Scientist: The target is an archaeal putative toxin-antitoxin system toxin component of the PIN family, or possibly one domain of it: MDANTILSGLFFRGNERALLLRSLEGELALVFAEDVIEEVYTVLQDSFAEHPDLPTALRFLETIFEAGELVARREYRAEVEGWARRMRDHKDAPLAAASVVAEVDALVTGDKDLLVLKQIGTIPILRTKELLEHIDGRSKVP

The starting nanobody, numbered sequentially along its chain, is: QVQLVESGGGLVQAGGSLRLSCAASGSIPPNRSAGWYRQAPGKQRELVAAILKLDFLLYADSVKGRFTLSRDNAKNTVYLQMNSLKPEDTAVYYCNVYSGRDYWGQGTQVTVSS

Backbone model:
């Protein structure tokens, strides 16, 4: 899951929030790269520190992180440079490396630079709506 | 069961300093989110400072640069060092720990006189 998808689910109603809520209900297992977690926190500090909903958003975020799985930077660090060379946007390389190392079933993002790739190795890149449609069918979500 | 005990509050003149402590009794896993909130009379409780997953420190803009949050995992205690205090910092300060659910302290009064 990328940082913008998490942030959208924290503060707005929509598909991103619905996805986060489904993970709390046990319908899918979310995986978070350490770099993504740090990016979310940095945005909260830099852009949302005075937001009136920040305390509620932080509670929701901590619940989501407890329900999911963290991939530590040390687990994927060695792969980041290789992915950075293959990617147009170098800042997406940690997410790609983490997804492959964690053997995730899907990468969820709204980022056009990632979506244009269609997949990372054998891992499909999906929009939030596409993943929710699989969950609504009670299919096994990657 | 978890109990949070705040200490270190009190009356101080503007420009002064206080150090708040929050000791947790009971079993709280290390690396859990913890922090401080405050509530002035007639106002909503607001976040002051939090230590988040990965030891990330988050501060309200109004206290950034003046307050420092720290944690001693061996003592199961979080600290809020409050420097350059202003009258608008006057509030009841609550310790918070999140571990599956919220745990709150009873609050400690901080009063800053002009």

Colleague: All the structures and binding effects here are predictions from computer-modelled interfaces, not measurements.

Scientist: Compare the L52F mutant with the parent sequence. Which is predicted to bind more tightly?

Colleague: The parent. Its Leu52, in CDR2, rests against the target's Tyr41 and Leu58. With phenylalanine there, the model finds no reliable docking, perhaps because the ring fits that hydrophobic spot poorly.

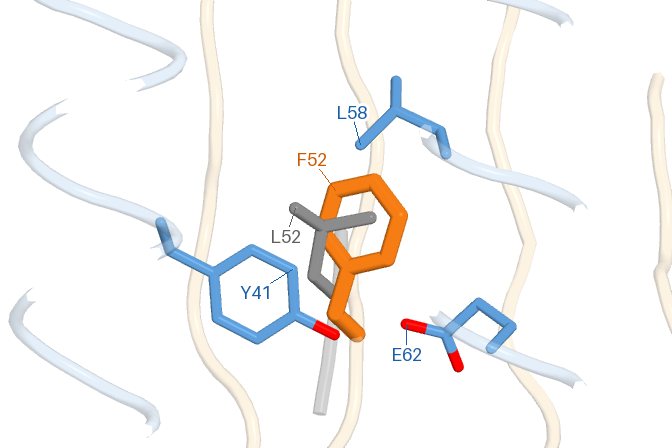
L52F near target Tyr41, Leu58 and Glu62, with the old side chain gray, the new one orange and target residues blue. These views use one predicted model apiece and draw its polar contacts as dashes; the text goes by what most predictions agree on, which may be fewer bonds.

Scientist: Is predicted binding enhanced by A34E?

Colleague: No, diminished. The binder's Ala34, in CDR1, has no steady target contact, and the mutant's placement is uncertain. Contacts don't explain this, though a larger, charged side chain might disturb the nanobody itself.

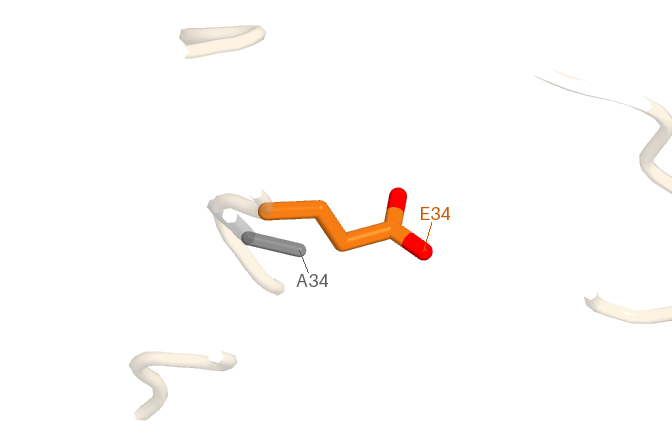
A34E, with no target residue close enough to draw.

Scientist: Is modelled binding worse or better with L52I and F56V together?

Colleague: Worse. The parent's Phe56, also in CDR2, lies against target Tyr41, Thr42 and Gln45. Valine offers less surface and isoleucine reshapes position 52, but the complex is too uncertain to apportion blame.

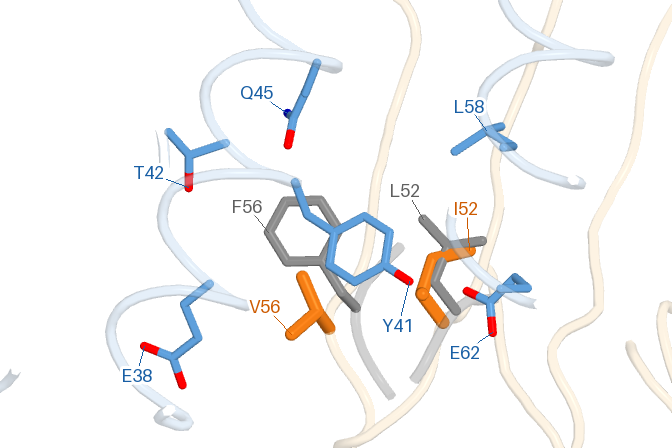
L52I and F56V near target Glu38, Tyr41, Thr42, Gln45, Leu58 and Glu62.

Scientist: Which should bind more tightly, R32F or the parent?

Colleague: Neither; they look equivalent in the predictions. Arg32 in CDR1 forms a salt bridge with target Glu66, whereas phenylalanine makes no lasting contact. Binder Tyr98 gains packing against target Thr63, so the bridge may be dispensable or its loss offset. We keep the parent.

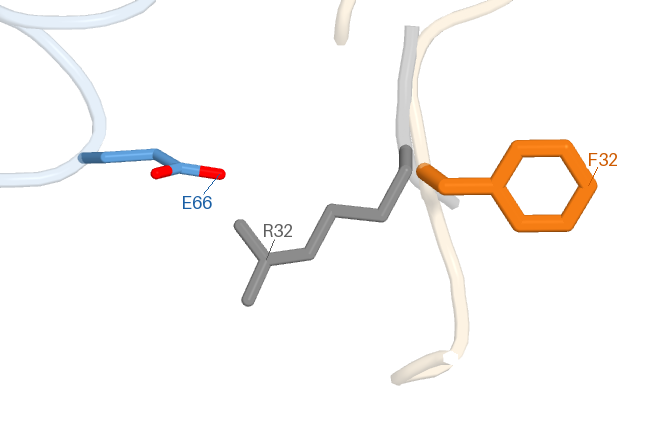
R32F near target Glu66.

Scientist: Does L52V enhance predicted binding?

Colleague: No, it diminishes it, and the docking is unreliable. Valine is shorter than leucine and may not reach target Tyr41 and Leu58 as well.

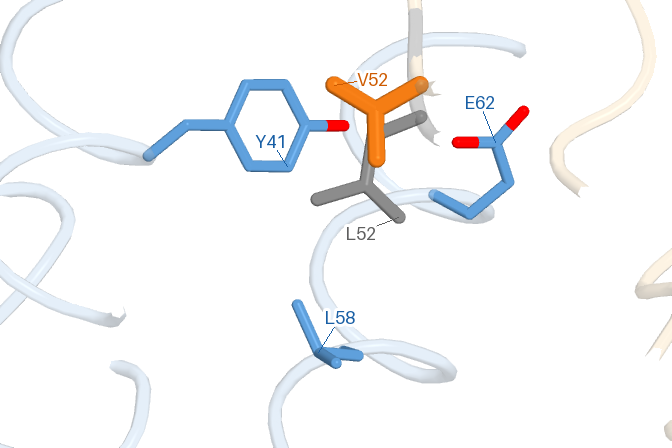
L52V near target Tyr41, Leu58 and Glu62.

Scientist: Is the prediction worse or better with L52I alone?

Colleague: Worse, again without a trustworthy placement. Isoleucine matches leucine's size but branches nearer the backbone, suggesting that shape matters against target Tyr41 and Leu58. So the earlier double mutant tells us little about F56V.

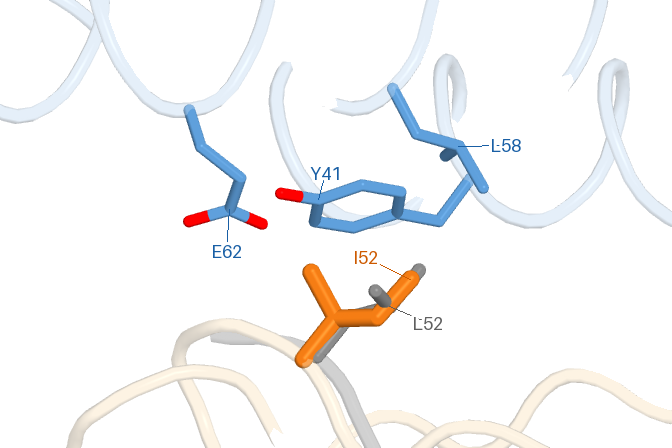
L52I near target Tyr41, Leu58 and Glu62.

Scientist: Between L52Y and the parent, which is expected to bind more tightly?

Colleague: The parent. Tyrosine brings a ring and a hydroxyl to leucine's hydrophobic contact, and no convincing complex emerges. Larger, smaller and differently branched replacements all fare worse, which suggests a close fit for leucine.

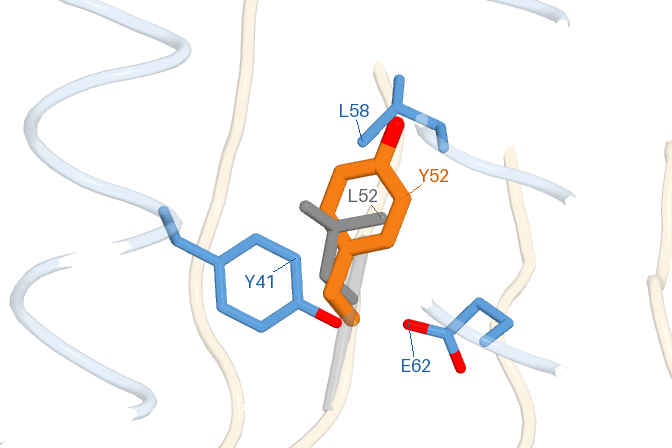
L52Y near target Tyr41, Leu58 and Glu62.

Scientist: Is modelled binding enhanced by L52F with Y59Q?

Colleague: No, diminished, with the docking unresolved. The parent's Tyr59, in CDR2, has a backbone hydrogen bond with target Gln45, which glutamine could in principle keep. L52F is unfavorable alone, so all we learn about Y59Q is that it doesn't rescue it.

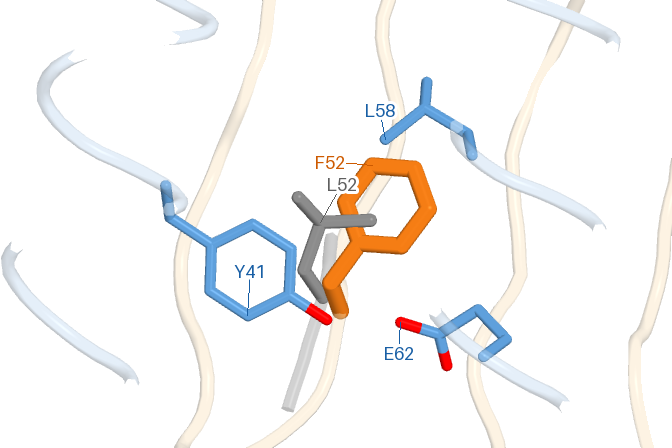
L52F near target Tyr41, Leu58 and Glu62.

Scientist: Is predicted binding worse or better with L58H and Y98R?

Colleague: Worse, and the binder's position is uncertain. Its Leu58, in CDR2, normally touches target Leu44 and Gln45. Its Tyr98, in CDR3, lies against target Arg59 and Glu62 and hydrogen-bonds to Thr63. Histidine adds polarity to a packing contact, while arginine could be repelled by Arg59. Either or both may be responsible.

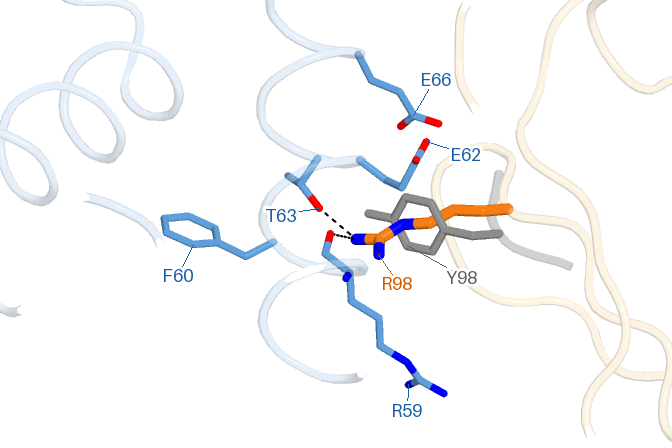
Y98R near target Arg59, Phe60, Glu62, Thr63 and Glu66.

Scientist: Which comes out as the tighter binder, F56W or the parent?

Colleague: Neither; they are predicted to be about equal, so the parent stays. Tryptophan might cover target Tyr41, Thr42 and Gln45 as phenylalanine does, but its docking is too doubtful to tell.

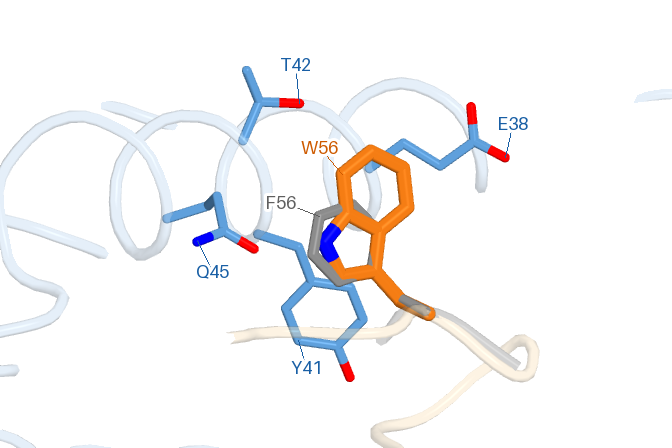
F56W near target Glu38, Tyr41, Thr42 and Gln45.

Scientist: Is predicted binding enhanced by L58F?

Colleague: Yes, enhanced. Phenylalanine keeps leucine's contacts with target Leu44 and Gln45 and also reaches target Ala49 and Leu54. The ring seems to fill a largely hydrophobic patch more completely. The binder's framework Asp61 also gains a backbone hydrogen bond with target Glu50. This mutant becomes the parent sequence.

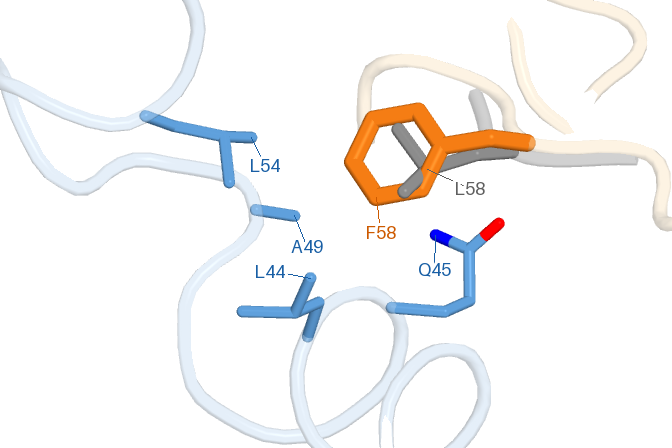
L58F near target Leu44, Gln45, Ala49 and Leu54.

Scientist: Is modelled binding worse or better with R32K and Y98F?

Colleague: Better. Lysine preserves the salt bridge with target Glu66. Phenylalanine still lies against target Arg59 and Glu62 but lacks tyrosine's hydrogen bond to Thr63, so that bond appears unnecessary. The contacts don't explain the gain, and neither mutation can be credited alone. Both carry forward.

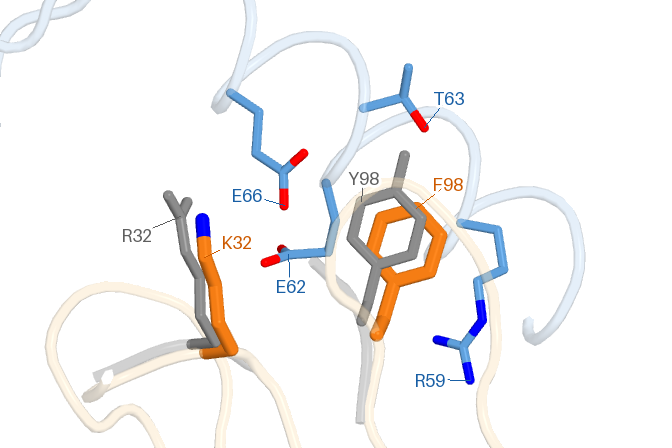
R32K and Y98F near target Arg59, Glu62, Thr63 and Glu66.

Scientist: Compare F58Y with this parent. Which is predicted to bind more tightly?

Colleague: The parent, by a wide margin. Tyrosine keeps the contact with target Leu54 but loses Leu44, Gln45 and Ala49, and binder Asp61 loses its hydrogen bond with Glu50. In CDR3, Phe98 gains contact with target Thr63 and Gly100 a backbone hydrogen bond with Glu66, evidently without compensating. The hydroxyl is probably too polar or too bulky for the patch, so Phe58 stays.

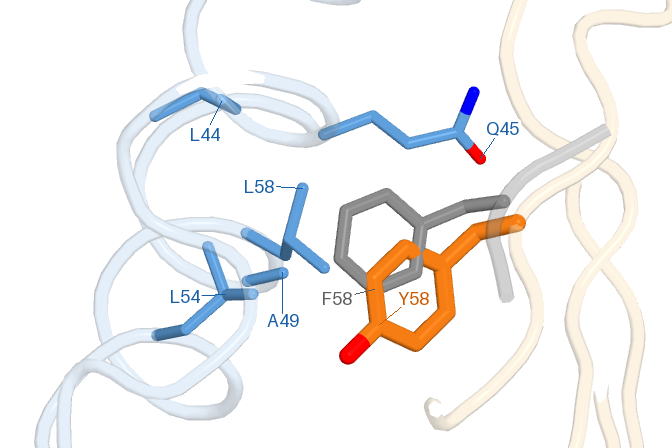
F58Y near target Leu44, Gln45, Ala49, Leu54 and Leu58.

Scientist: Does L54F enhance predicted binding?

Colleague: Yes, it does. The binder's Leu54, in CDR2, touches target Glu34 and Ile37. Phenylalanine keeps both and extends to Leu70 and Ala72, probably burying more hydrophobic surface. Next door, binder Lys53 gains salt bridges with target Glu62 and Glu66, while binder Phe56 trades its contact with Gln45 for one with Glu38. This is the new parent sequence.

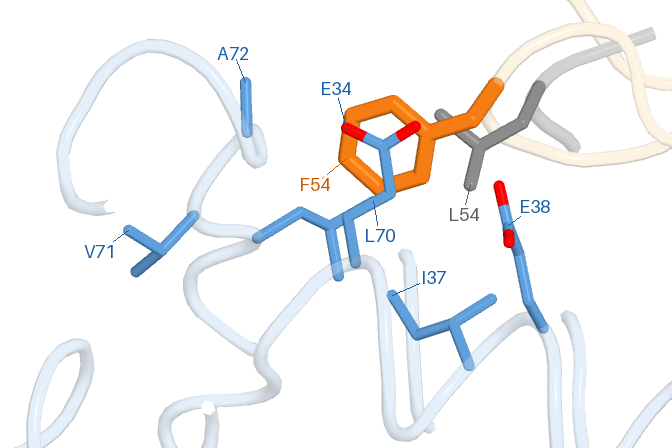
L54F near target Glu34, Ile37, Glu38, Leu70, Val71 and Ala72.

Scientist: Is the prediction worse or better with S33L and F54K?

Colleague: Much worse, and the binder shifts on the target. Ser33 in CDR1 hydrogen-bonds to target Glu62; leucine can't, and lies against target Pro55, Leu58 and Arg59 instead. Lys54 holds none of phenylalanine's contacts, and binder Lys53 loses its hold on Tyr41 and its bridge to Glu62. New contacts from binder Lys32 to Glu62 and binder Leu47 to Pro55 don't make up for that. Losing either the serine's bond or the ring's packing could drive the shift.

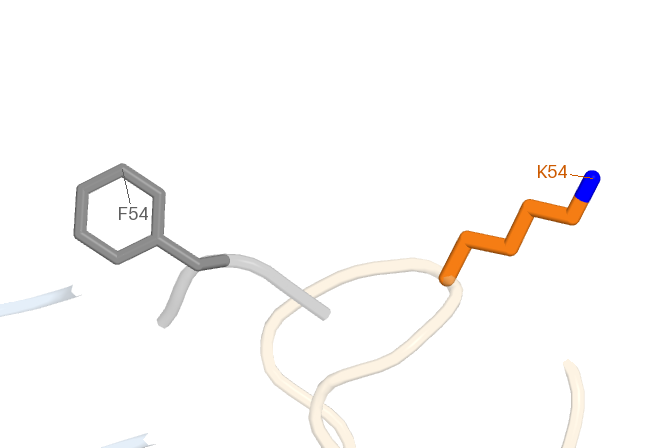
F54K, with the old binder laid onto the new pose and no target residue close enough to draw.

Scientist: Which design is best overall?

Colleague: The one carrying R32K, L54F, L58F and Y98F. It is predicted to bind far better than the start, with moderate confidence in the modelled interface: QVQLVESGGGLVQAGGSLRLSCAASGSIPPNKSAGWYRQAPGKQRELVAAILKFDFLFYADSVKGRFTLSRDNAKNTVYLQMNSLKPEDTAVYYCNVFSGRDYWGQGTQVTVSS

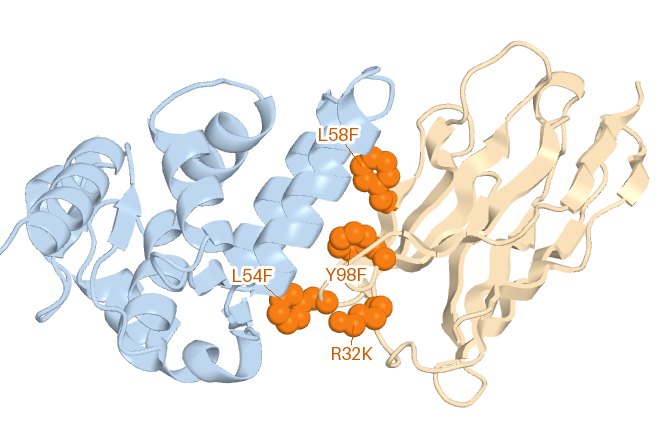
The final complex, with the target pale blue, the binder pale orange and side chains that differ from the start as orange spheres.

Scientist: What does this target want from a binder?

Colleague: The predictions favor a closely fitted, hydrophobic CDR2 against the target's helices. That means leucine at binder position 52 against target Tyr41 and Leu58, phenylalanine at 54 reaching Ile37, Leu70 and Ala72, and phenylalanine at 58 covering Leu44, Ala49 and Leu54. At 56, beside target Tyr41, phenylalanine serves and tryptophan offers no clear gain.

Around that core, the favored design meets target Glu62 and Glu66 with Lys53, Ser33 and Lys32, although the charge at 32 looks dispensable. Its Phe98 lies across target Arg59, Glu62, Thr63 and Glu66, and its Asp102 pairs with Arg59.

The predictions argue against replacing the binder's Leu52, or putting tyrosine at 58 or glutamate at 34. They also disfavor L58H with Y98R and S33L with F54K, though only as pairs.